# Side-chain swaps in a nanobody against inositol-1-monophosphatase

The target was inositol-1-monophosphatase from Cardiobacteriales.

Target sequence: MLTIARRAAEEAGKILQMGLRQLDQIQIEEKGRGDLVSVVDRRAEEVIKNILLEKFPQHDFLGEEFGETRAQAEESEFCWVIDPLDGTTNFLHGLPQFAVSIGLLKRGKPELGVVYNPATEEWFTAARGEGAQLNGRKLRVSGLRDGGRAIVATGFPFRYPDLMPRQYALLQSVLQEIADVRRLGSASLDLCFVAANRVDAFFEMGLKPWDICAGILIAQEAGAIVTDLAGQHTMLDSGNIVAANTYLHSILLQQIAAA

Starting nanobody, numbered sequentially: QVQLQESGGGLVQAGGSLRLSCAASGQTFSALNFGWFRQAPGKEREFVALIRSSGNPTYYADSVQGRFTISRDNAETTVYLQMNSLKPEDTAVYYCAATSGYARFRAVNYDYWGQGTQVTVSS

None of these binders was made or assayed, so every structure and binding effect is a prediction.

## Asn33Ser

With Asn33Ser in CDR1, predicted affinity increased. Serine kept asparagine's hydrogen bond to the target's Asp237, while binder Arg52 settled against that aspartate and binder Arg104 gained a salt bridge to target Asp60. The shorter side chain may have allowed a closer fit. This variant became the template.

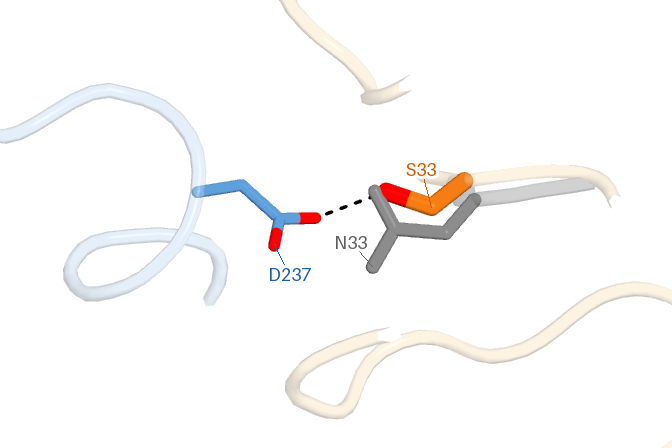
Asn33Ser beside Asp237, with the old side chain gray, the new one orange and target residues blue. Each close-up shows one of several predicted models, with close polar atoms joined by dashes; the discussion ignores those that don't recur across predictions.

## Ser33Asn and Tyr102Phe

Pairing Ser33Asn with Tyr102Phe in CDR3 gave a variant that underperformed in silico. Phenylalanine kept tyrosine's contacts, including target Leu62, Leu105, Pro209 and Leu236, but binder Arg104 lost its bridge to target Asp60. Undoing the first swap could explain the decline, so we cannot blame the missing tyrosine hydroxyl. Neither swap was kept.

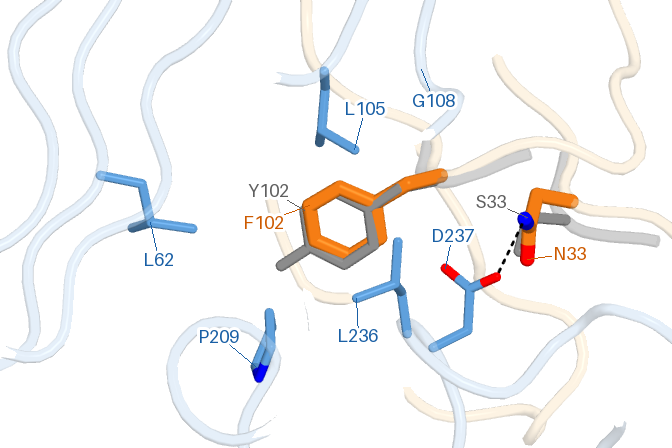
Tyr102Phe and Ser33Asn with target Leu62, Leu105, Pro209, Leu236 and Asp237.

## Ser33Lys and Gly101Trp

Ser33Lys with Gly101Trp in CDR3 was predicted to destabilize the complex severely, and the variant could not be placed reliably. In the template, Ser33 bonded to target Asp237, and Gly101 only grazed target Gly108, Lys109 and Asp237. Either larger residue might have crowded this spot, and both were dropped.

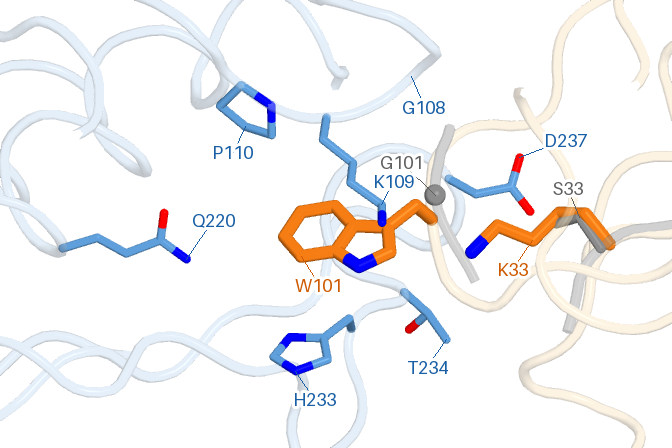
Gly101Trp and Ser33Lys near target Gly108, Lys109 and Asp237.

## Val108Ser and Asn109Phe

The CDR3 swaps Val108Ser and Asn109Phe together outperformed the template in silico. Valine had rested against target Glu77 and Arg107, whereas serine hydrogen-bonded to Glu75 and the Ser76 backbone. Next door, asparagine had made only glancing contact, but phenylalanine lay across target Glu77, Leu105, Arg107 and Gly108.

Both the polar bonds and the broader aromatic contact plausibly helped, though we cannot divide the credit. This became the template.

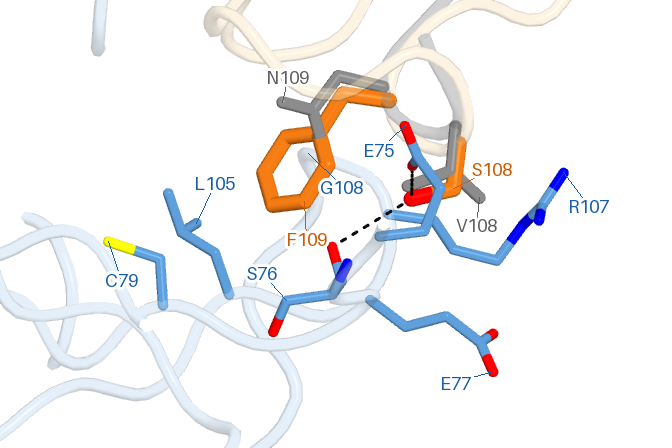
Asn109Phe and Val108Ser with target Glu75, Ser76, Glu77, Leu105, Arg107 and Gly108.

## Phe105Arg

Predicted affinity decreased sharply with Phe105Arg in CDR3, leaving no trustworthy binding arrangement. The ring had leaned on target Asp60, Glu68 and Arg70. Arginine might seem suited to those acids, but it presumably sacrificed ring packing and brought positive charge near Arg70. The template kept phenylalanine.

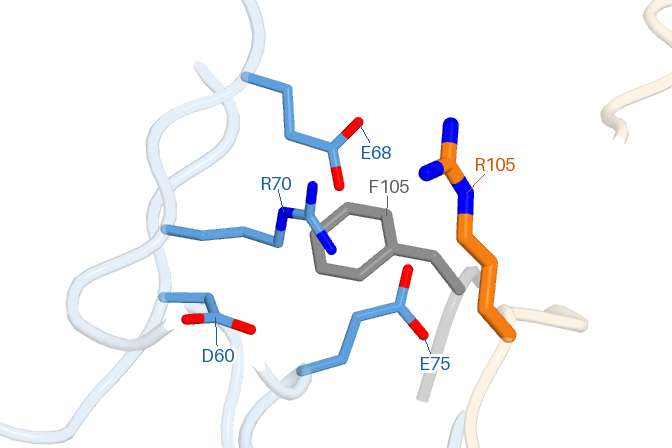
Phe105Arg among target Asp60, Glu68, Arg70 and Glu75.

## Thr28Pro

Thr28Pro in CDR1 left predicted affinity essentially unchanged. Threonine had only brushed target Gln232, and proline found no lasting partner, as suits a peripheral position. Binder Asp111 also lost its salt bridge to target Lys109, at no evident cost. The swap was not adopted.

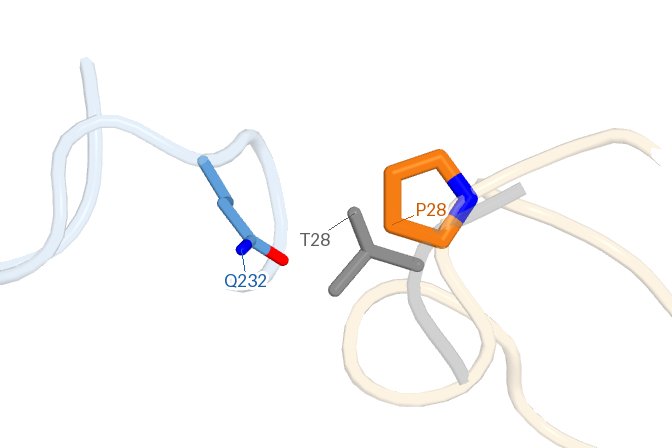
Thr28Pro beside target Gln232.

## Arg106Lys

The CDR3 variant Arg106Lys was predicted to bind worse. Arginine had formed a salt bridge with target Asp60 and hydrogen bonds to the backbone of Ala71, Ala73 and Glu74. Lysine kept the bridge but, of those backbone bonds, only the one to Ala73. Its compact amino group probably spanned this loop less well, so charge alone seemed insufficient. The template stood.

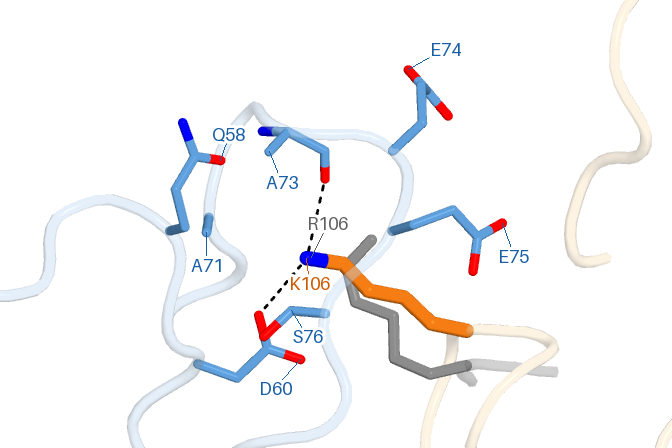
Arg106Lys with target Asp60, Ala71, Ala73 and Glu74.

## Tyr102Arg

Tyr102Arg underperformed badly in silico, and its position on the target was uncertain. Tyrosine had nestled against target Leu105, Pro209 and Leu236, with a backbone hydrogen bond to Gly108. Burying a charge in that nonpolar patch would probably be costly. Tyrosine stayed.

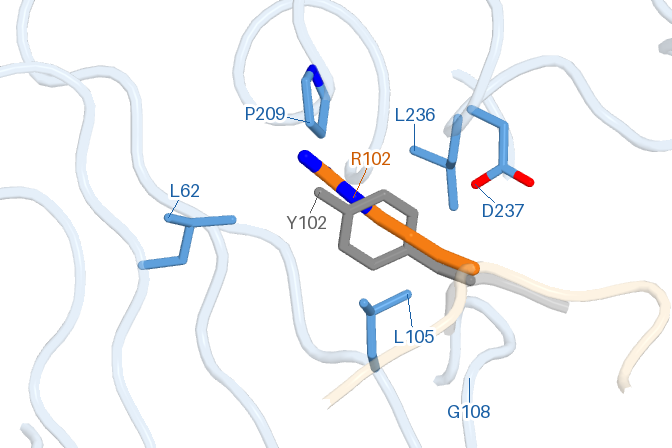
Tyr102Arg laid onto the template's pose, with target Leu62, Leu105, Gly108, Pro209 and Leu236.

## Ala103Asn

Ala103Asn in CDR3 was predicted to destabilize the complex substantially. Alanine had scarcely reached target Asp237, and asparagine made no consistent contact, so direct interactions explain little. However, binder Ser53 lost its backbone bond to Asp237, and binder Arg104 lost target Asp60 and Cys79. The larger residue may have disturbed the loop's shape. It was discarded.

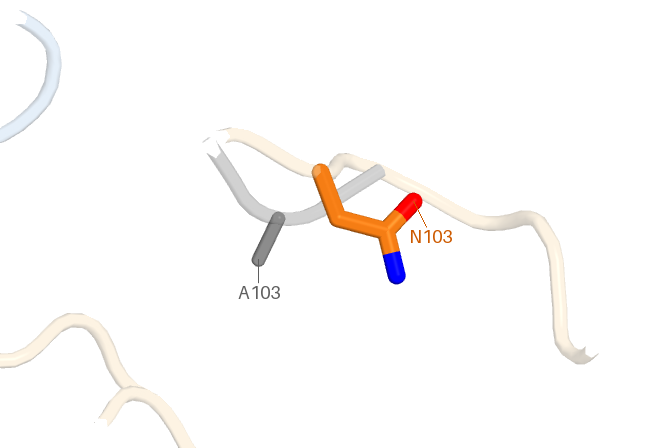
Ala103Asn, with no target residue close enough to be drawn.

## Ser108Lys

With Ser108Lys, predicted affinity decreased steeply, and no dependable pose emerged. Serine had hydrogen-bonded to target Glu75 and Ser76. Lysine, despite the nearby acids, may have failed to reproduce those bonds or been repelled by the target's Arg107. The template was unchanged.

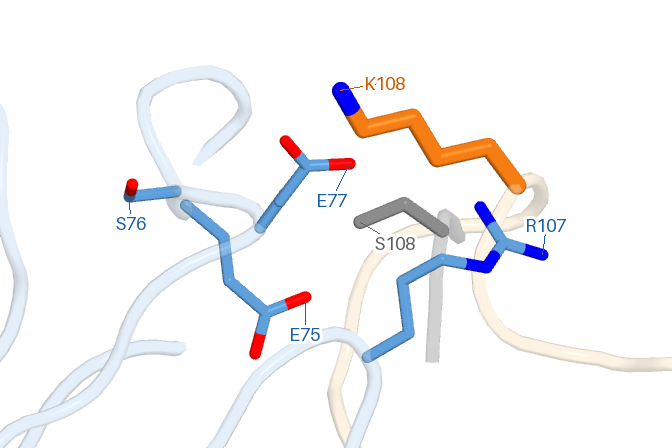
Ser108Lys near target Glu75, Ser76, Glu77 and Arg107.

## Ser30Ala

Ser30Ala in CDR1 performed about as well as the template in silico. Serine had just skimmed target Gln232, and alanine made no persistent contact, suggesting that the hydroxyl contributed little. The swap was left behind.

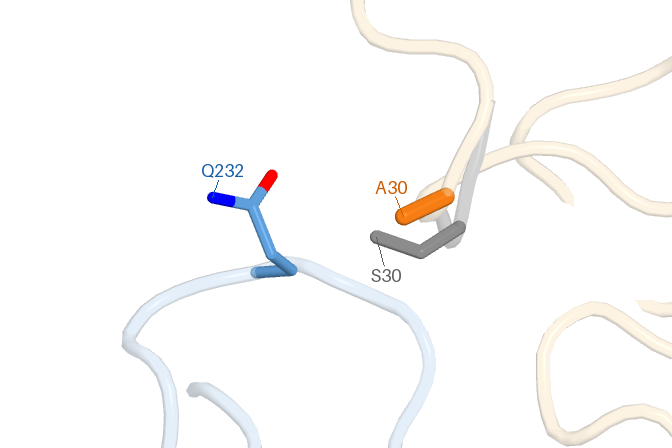
Ser30Ala beside target Gln232.

## Ser53Ala, Gly55Asn and Asp111Glu

Combining Ser53Ala and Gly55Asn in CDR2 with Asp111Glu in CDR3 made little difference to predicted binding. Alanine gave up serine's hydrogen bonds to target Asp237, position 55 remained without a steady partner, and glutamate preserved the salt bridge to target Lys109. New contact between binder Ser54 and target Ser238 may have offset the loss. None was carried forward.

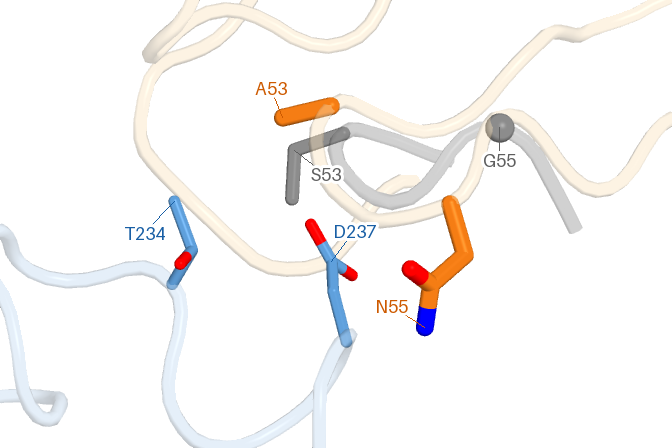
Ser53Ala and Gly55Asn, shown with target Thr234 and Asp237.

## Arg106Gln, Ala107Arg and Ser108Gln

The variant carrying Arg106Gln, Ala107Arg and Ser108Gln in CDR3 was predicted to bind better. Gln106 replaced the salt bridge to target Asp60 with a hydrogen bond, kept the backbone bond to Ala73, and removed a positive charge near Arg70. The binder's new Arg107 formed a salt bridge to target Glu75, where alanine had offered a backbone bond. Gln108 still bonded to target Glu75 and Ser76, and also lay along them and Glu77.

Elsewhere, binder Tyr59 gained contact with target Glu68 and Thr69, while binder Arg104 lost its bridge to Glu68. Moving the positive charge along the loop may have helped, but these swaps came together. All three entered the template.

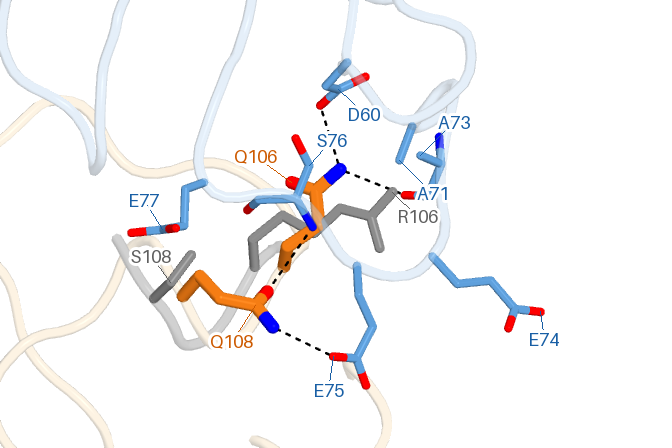
Arg106Gln and Ser108Gln with target Asp60, Ala73, Glu75, Ser76 and Glu77.

## Ser33Tyr, Arg52His and Phe109Leu

Ser33Tyr, Arg52His in CDR2 and Phe109Leu together were predicted to bind far worse, with no credible placement. In the template, Ser33 and Arg52 held target Asp237, while Phe109 covered target Glu77, Phe78, Cys79, Arg107 and Gly108. Crowding by tyrosine, histidine's weaker charge or leucine's smaller surface could each have contributed. All were dropped.

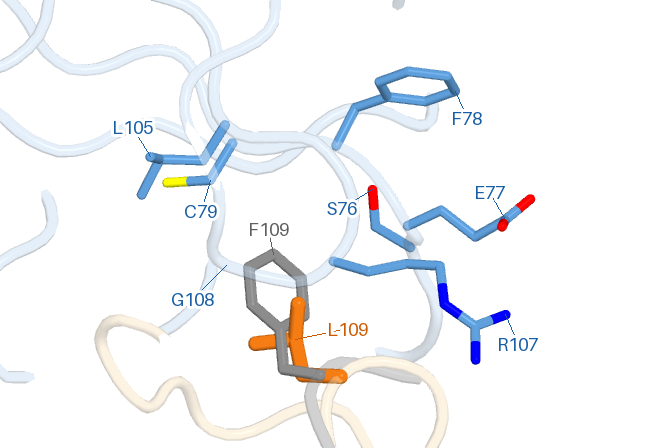
Phe109Leu laid onto the template's pose, with target Glu77, Phe78, Cys79, Arg107 and Gly108.

## Gln108Ala

Gln108Ala underperformed in silico. Alanine retained contact with target Glu77 and gained a backbone bond to target Arg107, but lost glutamine's hydrogen bonds to Glu75 and Ser76. This isolated swap suggested that glutamine's polar reach mattered, and the template kept it.

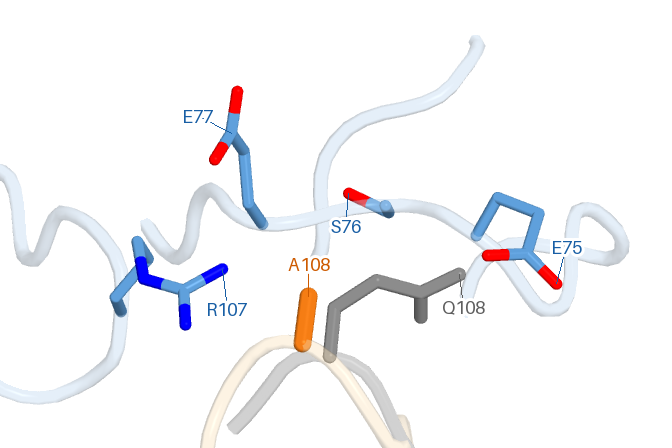
Gln108Ala beside target Glu75, Ser76, Glu77 and Arg107.

## What the predictions favor

The best design carried Asn33Ser, Arg106Gln, Ala107Arg, Val108Gln and Asn109Phe relative to the start. It was predicted to bind far better, with a confidently modelled interface.

Final sequence: QVQLQESGGGLVQAGGSLRLSCAASGQTFSALSFGWFRQAPGKEREFVALIRSSGNPTYYADSVQGRFTISRDNAETTVYLQMNSLKPEDTAVYYCAATSGYARFQRQFYDYWGQGTQVTVSS

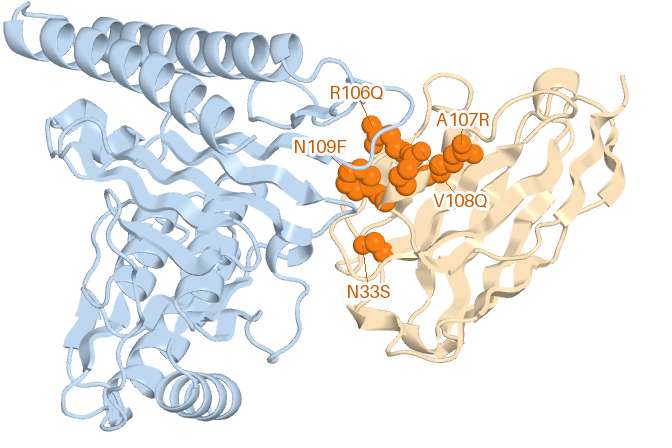
The final complex, with the target pale blue, the binder pale orange and side chains differing from the start as orange spheres.

The predictions favored an aromatic ring at binder position 102 against the target's leucines and Pro209, with phenylalanines at 105 and 109 on either side of the target's acidic loop. Around target Asp237, they favored a small hydrogen-bonding residue at 33, with Arg52 supplying a salt bridge.

Target Asp60 and the stretch from Ala73 to Glu77 were best matched by binder Arg104 and, as a set, Gln106, Arg107 and Gln108. Binder position 108 suited a neutral hydrogen-bonding side chain, while 28 and 30 seemed tolerant.

The predictions argued against arginine at binder positions 102 or 105, lysine at 106 or 108, and asparagine at 103. Bulk at 33 or 101 was also suspect, though tried only in combination. Even on this acidic surface, positive charge appeared useful only where it fitted a particular partner.